# Mutating a minibinder against a Rhodobacterales cupin domain protein

The target is a cupin domain protein from Rhodobacterales.

Target sequence: MTNLDPYETLLAETLAACFGHPVVRAFAPFPTAVKRQPLDPHYCPCSDYFETEAGWPDDTYDPLRRALLAVSPTAHWRETYKGTDIGSDFMDRFGCYSIIGPGGPFASDTGRVWMVYMPPDLDYPDHHHPAQEMYLIVSGSAEFRKAGAPNETLRAGDTAIHVSNQPHAMQTHDEPVLCLVIWKDEFETPPVLTSGV

Starting binder sequence: SNYTALELVLAHAELTGKIKMLIDEAEENGSIPKEKVEKAEKEVKKFAKKYGDPEAIEKAEKLYERLKKYVQ

Predicted starting complex, target first:
């Protein structure tokens, strides 16, 4: 009987979702030469919203969603956009932690993988970063907006690609959203809000 | 066997991911070079010898057989 701890289970479920998805695996070779690294847990109020969320409308990636939930109490929840004018409501409800990369349980030299959670009725305004980015919707739905393309509502199994420094935004309505986010190339630079209010 | 559960998971993901990428290439091109198929076969055999996990081996072998159909 193979025993994985919760973080190892999360890594396994993340790999399964990414390699099982032809669009995601074509985006970048998934980094399998990862190393476990020390994790320094960090609480944000967004984890309370994530841990009590009951509005998941699908089961396509339920093993991955449960693995993401299982590690939530000890994850290093990021304070993305601390010190900006995005506001406390966003800061309290937007959830992000690393799976592979700085602040996460695993490290890689070739890419980064994050989770993103947004409860219903939240707008993540235009932001950008040098890294090329793939979103995979794990559960729920969100409206994705990016320069040069029509807006589209994405659901479990759908993907979005953002080229380097392309401004992009996403908004939840009646459903929450849970995503894997994959970065490749120039992934050491954090995201920034594209414009002031 | 002398490996952890995590080592098995990572090795299996690497092997099956490589084979899936080759299948993607083969489907796009309608064929795949014999040398790439032979290399994939060697990797499946190496995996099977080292890890000895029947379920993981079966999954990898099924992918390899799918790839093999594209040999020109």
């Amino acid at each position: 009987m193979t025993n994985l701890d919760p973080y190892e289970t999360l890594l396994a479920e993340t790999l399964a979702a990414c390699f099982g998805h032809p669009v995601v695996r074509a985006f970048a070779p998934f980094p399998t030469a990862v190393k476990r690294q020390p994790l320094d847990p960090h609480y944000c109020p967004c984890s309370d919203y994530f841990e009590t969320e009951a509005g998941w409308p699908d089961d396509t990636y339920d093993p991955l969603r449960r693995a993401l939930l299982a590690v939530s109490p000890t994850a290093h929840w990021r304070e993305t956009y601390k010190g900006t004018d995005i506001g406390s409501d966003f800061m309290d409800r937007f959830g992000c932690y690393s799976i592979i990369g700085p602040g996460g349980p695993f490290a890689s030299d070739t890419g980064r993988v994050w989770m993103v959670y947004m409860p219903p009725d939240l707008d993540y305004p235009d932001h950008h970063h040098p890294a090329q980015e793939m979103y995979l919707i794990v559960s729920g739905s969100a409206e994705f907006r990016k320069a040069g393309a029509p807006n589209e509502t994405l659901r479990a199994g759908d993907t979005a690609i953002h080229v380097s420094n392309q401004p992009h935004a996403m908004q939840t309505h009646d459903e929450p959203v849970l995503c894997l986010v994959i970065w490749k190339d120039e992934f050491e630079t954090p995201p920034v809000l594209t414009s002031g209010v | 066997s002398n490996y952890t559960a995590l080592e098995l998971v990572l090795a299996h993901a690497e092997l099956t991911g490589k084979i899936k990428m080759l299948i993607d290439e083969a489907e796009e091109n309608g064929s795949i070079p014999k040398e790439k198929v032979e290399k994939a076969e060697k990797e499946v055999k190496k995996f099977a010898k080292k890890y000895g996990d029947p379920e993981a081996i079966e999954k990898a072998e099924k992918l390899y057989e799918r790839l093999k159909k594209y040999v020109q």

All structures and outcomes here are computed predictions, and none has been checked by experiment.

1. The first candidate carries Leu6Tyr and Leu10Thr in the binder's first helix, where Leu6 rests against target Glu8 and Leu10 against target Val34. Engineered into the starting design, the mutations are predicted to loosen binding greatly. The binder cannot be placed reliably, so its new contacts are unknown; trading nonpolar leucines for hydroxyl-bearing residues may be the cost.

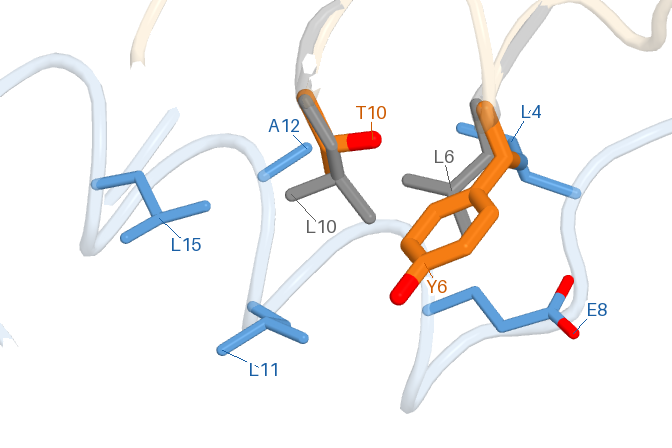
Leu6Tyr and Leu10Thr near target Glu8, Leu11 and Leu15, with the old binder overlaid on the new pose, old side chains gray, new ones orange and target residues blue. In every panel, a dashed line is a polar contact in that particular model; the text follows the consensus of the predictions, so the two can differ.

2. Leu6Asn changes the same neighbor of target Glu8, while Lys20Asp reverses a charge beside target Arg25. This variant is a far weaker predicted binder than the starting design, and its position is uncertain. An acid near arginine looks attractive, but any benefit may be outweighed by losing the leucine's nonpolar surface.

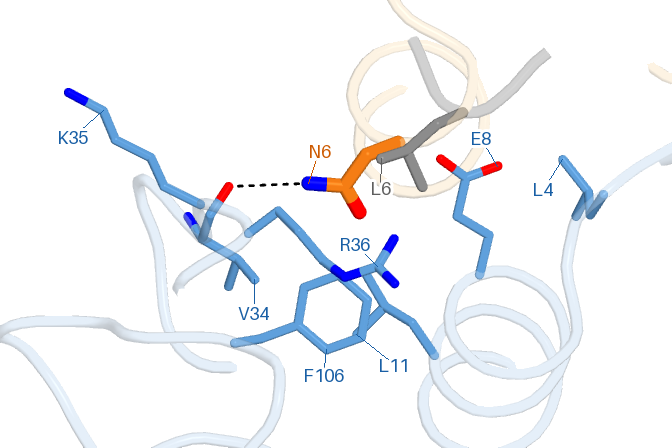
Leu6Asn with target Glu8, Leu11, Val34 and Phe106.

3. Ala5Ile, Val9Trp and Asp24Lys come together. Ala5 touches target Thr2, Val9 meets target Leu4 and Ala12, and Asp24 forms a salt bridge with target Arg25. In the prediction, this form performs far worse than the starting design. No dependable complex emerges, though crowding at binder positions 5 and 9 and repulsion between the lysine and target Arg25 are both plausible.

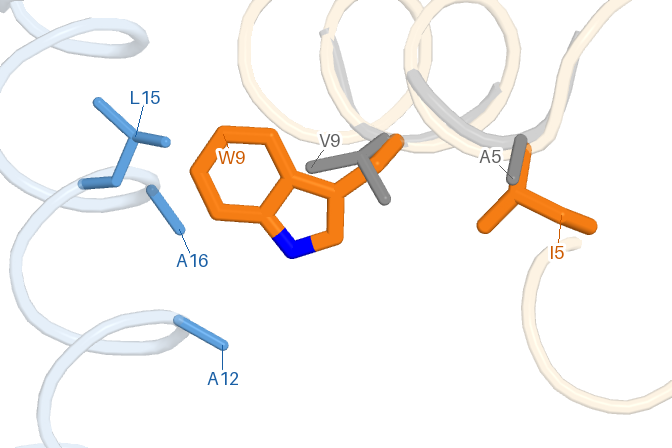
Val9Trp and Ala5Ile with target Ala12, Leu15 and Ala16, the old binder overlaid on the new pose.

4. Ala5Gly removes the methyl group next to target Thr2, and Val9Asn puts an amide where valine meets target Leu4 and Ala12. Together they weaken modelled binding sharply, leaving the interface unresolved. Glycine may destabilize the helix, and asparagine probably finds few hydrogen-bond partners among those nonpolar side chains.

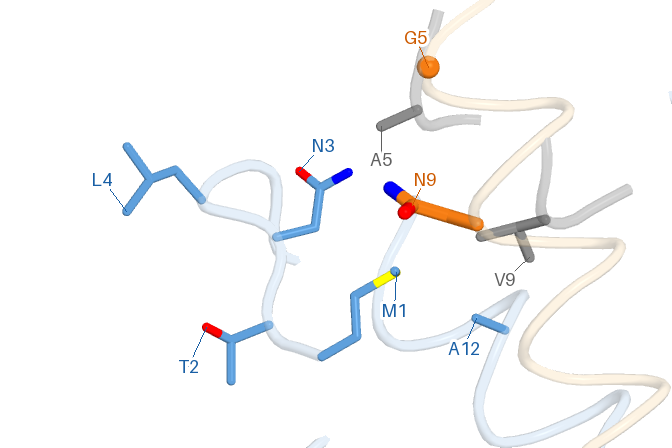
Val9Asn and Ala5Gly with target Thr2, Leu4 and Ala12.

5. Ala5Gln, Leu6Arg and Val9Phe rework the patch that contacts target Thr2, Leu4, Glu8 and Ala12. The candidate is expected to be a much poorer binder than the starting design. Its docking is too uncertain to show whether the arginine pairs with target Glu8; the larger side chains may simply hold the helix away.

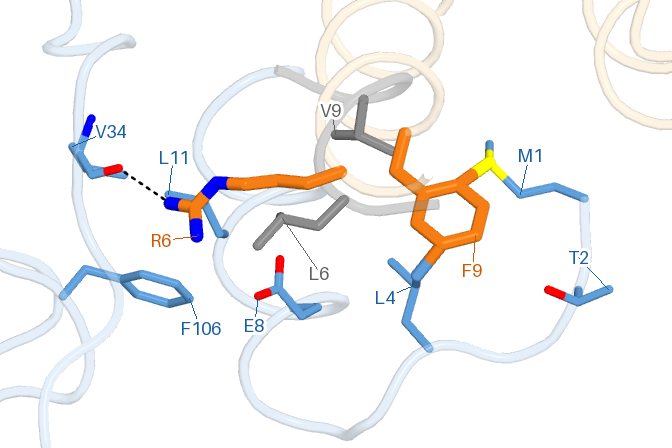
Leu6Arg and Val9Phe with target Leu4, Glu8, Leu11 and Phe106.

6. Asn2Lys alters a loop residue with no lasting target contact, Glu14Lys reverses a charge against target Thr32, and Asp24Glu lengthens the acid paired with target Arg25. This form fares far worse in the prediction than the starting design. With no trustworthy arrangement to inspect, the added positive charge and the altered salt-bridge geometry both remain suspects.

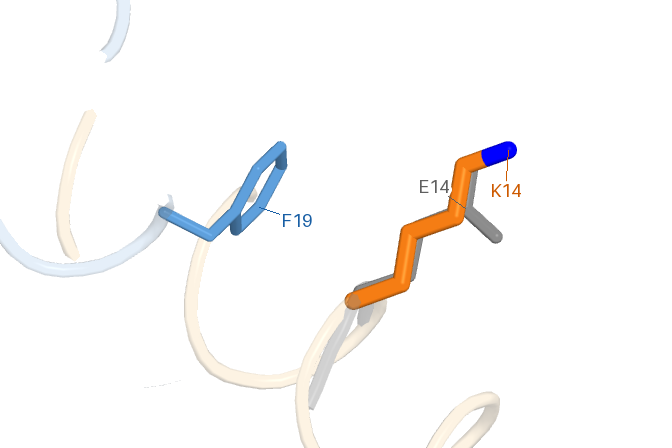
Glu14Lys with target Phe19, the old binder overlaid on the new pose.

7. Leu6Phe puts a ring where leucine meets target Glu8, and Glu14Asp shortens the acid against target Thr32. Built into the starting design, the mutations roughly preserve predicted binding and are not carried forward. Phe6 reaches target Leu4, Leu11 and Phe106 as well as Glu8, while Asp14 stays on target Thr32. The ring apparently fits, but the broader contact brings the pair no clear gain.

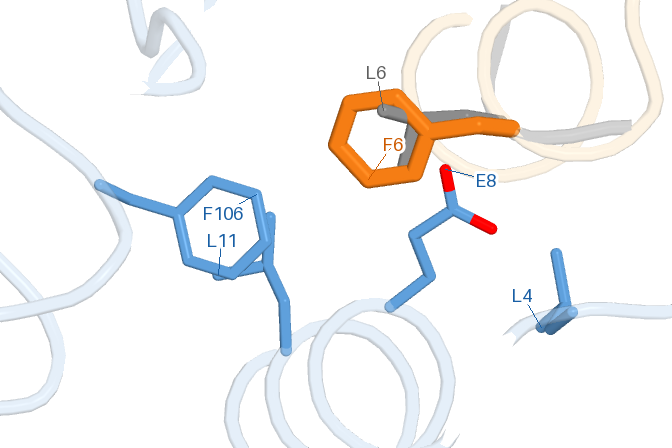
Leu6Phe with target Leu4, Glu8, Leu11 and Phe106.

8. Leu6Arg, beside target Glu8, is now paired with Ala13Leu, which enlarges the residue lying against target Leu15. As a variant of the starting design, this is a far weaker computed binder, with no well-defined complex. There may be room for only a small residue at binder position 13, and arginine may suit position 6 poorly.

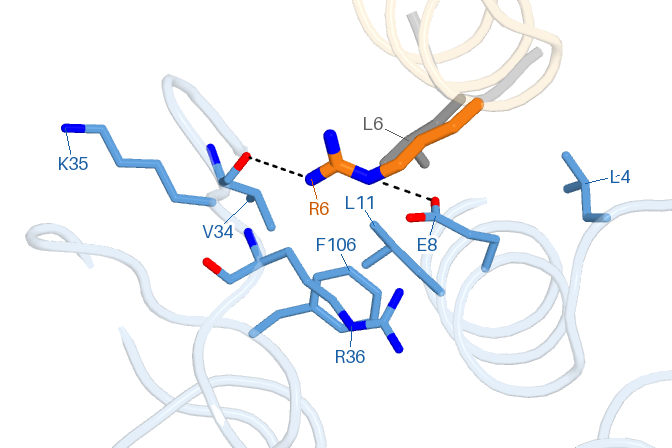
Leu6Arg with target Glu8, Leu11, Lys35, Arg36 and Phe106.

9. Ala5Glu, Leu6Met and Met21Gln replace residues touching target Thr2, Glu8 and Arg25, respectively. Against the target, this form is predicted to do much worse than the starting design. There are no reliable contacts to explain the result, although the new glutamate might be repelled by target Glu8.

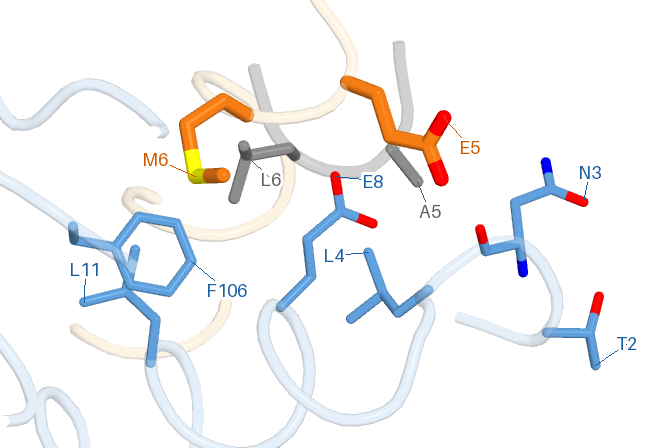
Leu6Met and Ala5Glu with target Thr2, Leu4, Glu8 and Phe106.

10. Thr16Val and Gly17Gln lie in the first helix, and Pro33Ser in a loop. Gly17 just grazes target Phe19, and the others make no persistent target contact. The mutations tighten predicted binding, and all three are kept in what becomes the best design so far. Gln17 now lies against target Phe19, while Val16 and Ser33 still lack a steady partner. Elsewhere, binder Leu8 and Asp53 pick up target Met1, binder Val9 gains target Leu11, and binder Leu6 leaves target Glu8. Glutamine may help by covering the aromatic ring and favoring a helix more than glycine does, but its contribution is not isolated.

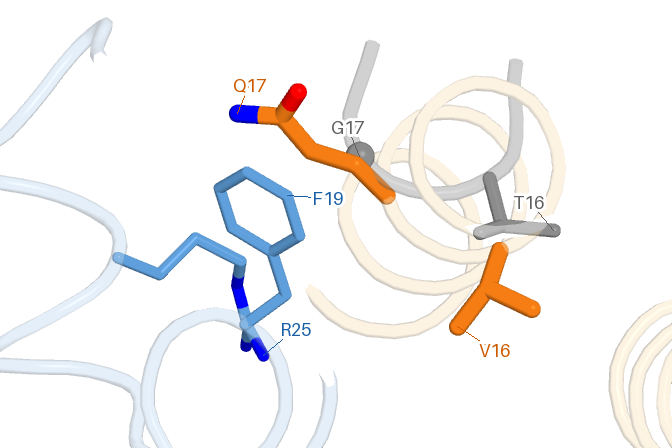
Gly17Gln and Thr16Val with target Phe19 and Arg25.

11. Next come Leu10Phe, Asp53Leu and Ala56Gly. Leu10 touches target Val34; Asp53, in a loop, contacts target Met1 and hydrogen-bonds to the backbone of target Thr2; Ala56, in the third helix, brushes that same methionine. The variant is a much weaker predicted binder than the best design so far and has no clear placement. Leucine cannot make the aspartate's hydrogen bond, though a crowded ring or a loosened helix could also contribute.

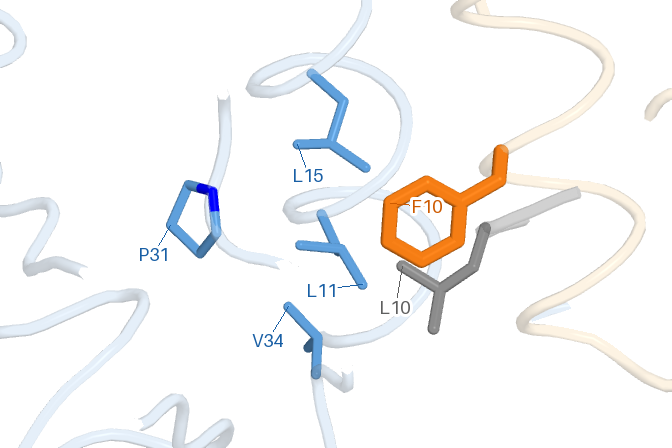
Leu10Phe with target Leu11, Leu15, Pro31 and Val34.

12. Lys20Asn replaces a lysine that touches target Gly20 and Arg25, close to the arginine's positive charge. Glu35Lys changes a second-helix residue without steady target contact. This form performs far better in the prediction than the best design so far, and both mutations are carried forward. Asn20 hydrogen-bonds to the backbone of target Phe19 and still rests on target Arg25, whereas binder Lys35 finds no consistent partner. Exchanging a repulsion for a hydrogen bond is the likely explanation, although an indirect effect of Glu35Lys cannot be excluded.

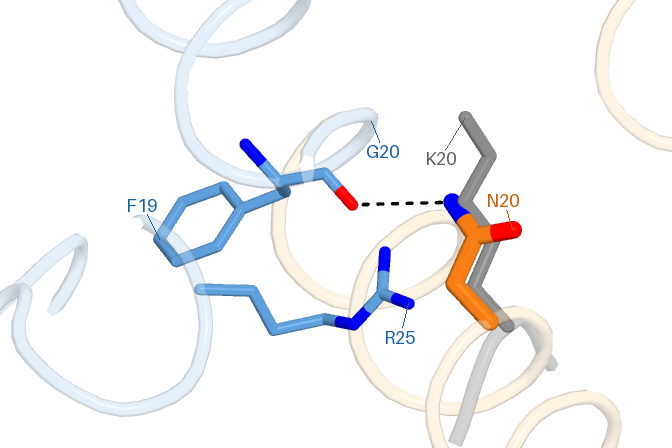
Lys20Asn with target Phe19, Gly20 and Arg25.

13. Ala13Asp and Glu14Asp change adjacent residues: the alanine sits against target Leu15 and Phe19, and the glutamate skims target Pro31. Introduced into the best design so far, they loosen modelled binding severely, and the binding mode becomes uncertain. Since Glu14Asp is tolerated in candidate 7, albeit in another background, suspicion falls mainly on pressing Asp13's charge against a hydrophobic surface.

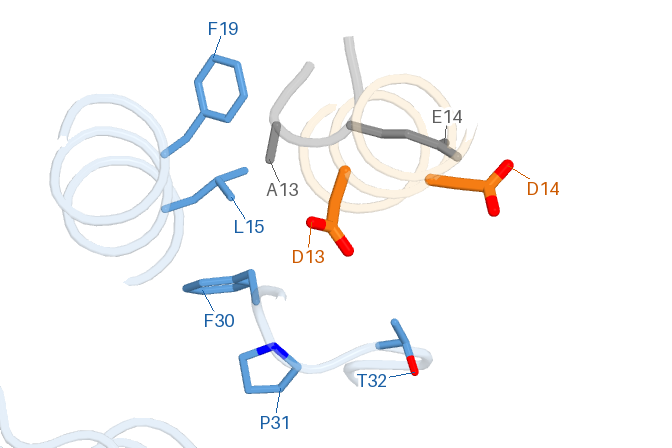
Ala13Asp and Glu14Asp with target Leu15, Phe19, Pro31 and Thr32.

14. Gln17Asp changes the residue covering target Phe19. Asp53Leu replaces an acid that contacts target Met1 and now hydrogen-bonds to both the backbone and side chain of target Thr2. The candidate is expected to be a far weaker binder than the best design so far. Its contacts cannot be read with confidence, but losing those hydrogen bonds and putting a short, charged group against the ring could each hurt.

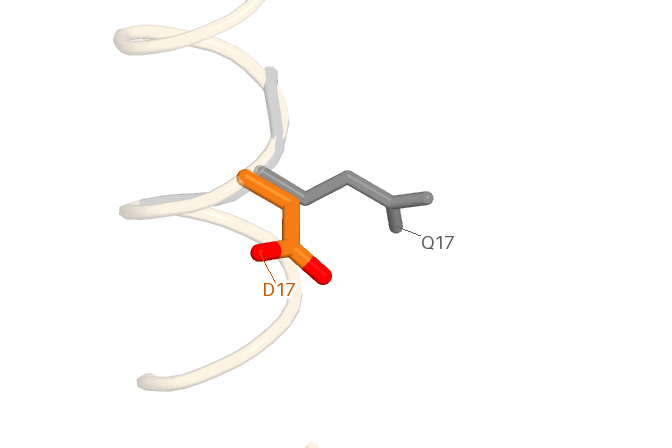
Gln17Asp, with the old binder overlaid on the new pose.

15. Leu6Trp enlarges a residue now lying against target Lys35 and Phe106, and Gln17Leu makes the partner of target Phe19 nonpolar. This form is predicted to perform far worse than the best design so far. Both positions keep their partners, with Trp6 adding target Glu8, Leu11 and Val34, and Leu17 adding target Arg25. The contacts alone do not explain the loss; the indole may fit awkwardly, or leucine may be a poor neighbor for the arginine's charge.

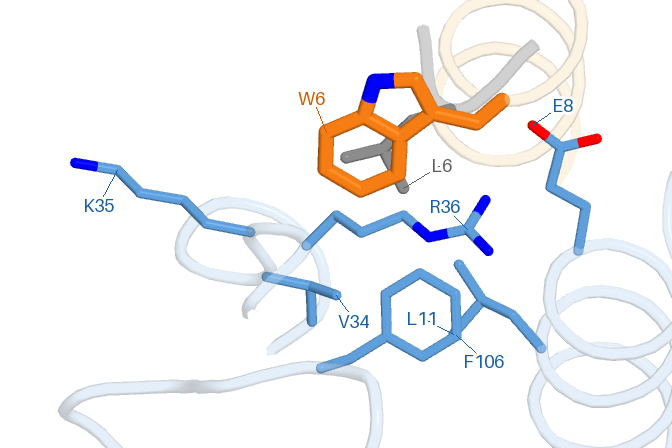
Leu6Trp with target Glu8, Leu11, Val34, Lys35 and Phe106.

The best design overall is candidate 12, which carries Thr16Val, Gly17Gln, Lys20Asn, Pro33Ser and Glu35Lys. Its interface is modelled with confidence, and it is predicted to bind far better than the starting design.

Final binder sequence: SNYTALELVLAHAELVQKINMLIDEAEENGSISKKKVEKAEKEVKKFAKKYGDPEAIEKAEKLYERLKKYVQ

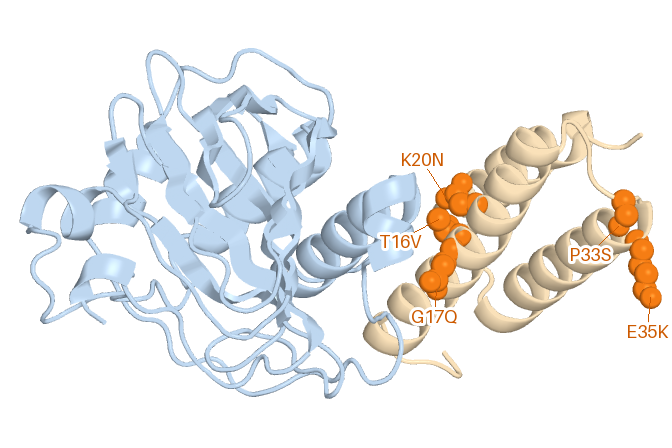
The final complex, with the target pale blue, the binder pale orange and side chains that differ from the start as orange spheres.

The predictions favor a first helix with a compact nonpolar face: binder Ala5 against target Glu8, Val9 among target Met1, Leu4, Leu11 and Ala12, Leu10 on target Pro31 and Val34, and Ala13 against target Leu15 and Phe19. Leucine suits binder position 6, near target Phe106, and phenylalanine appears tolerable there.

Farther along, they favor polar side chains: binder Gln17 over target Phe19, a neutral Asn20 bonding to that residue's backbone, and Asp24 paired with target Arg25. At the target's N-terminus, binder Leu8, His12, Asp53, Glu55 and Ala56 gather around Met1, with the aspartate also hydrogen-bonding to target Thr2.

The predictions disfavor combinations that add charge, polarity or much bulk to the nonpolar face, put positive charge beside target Arg25, or remove binder Asp53. Because every candidate changes several residues, these preferences for individual positions remain inferences.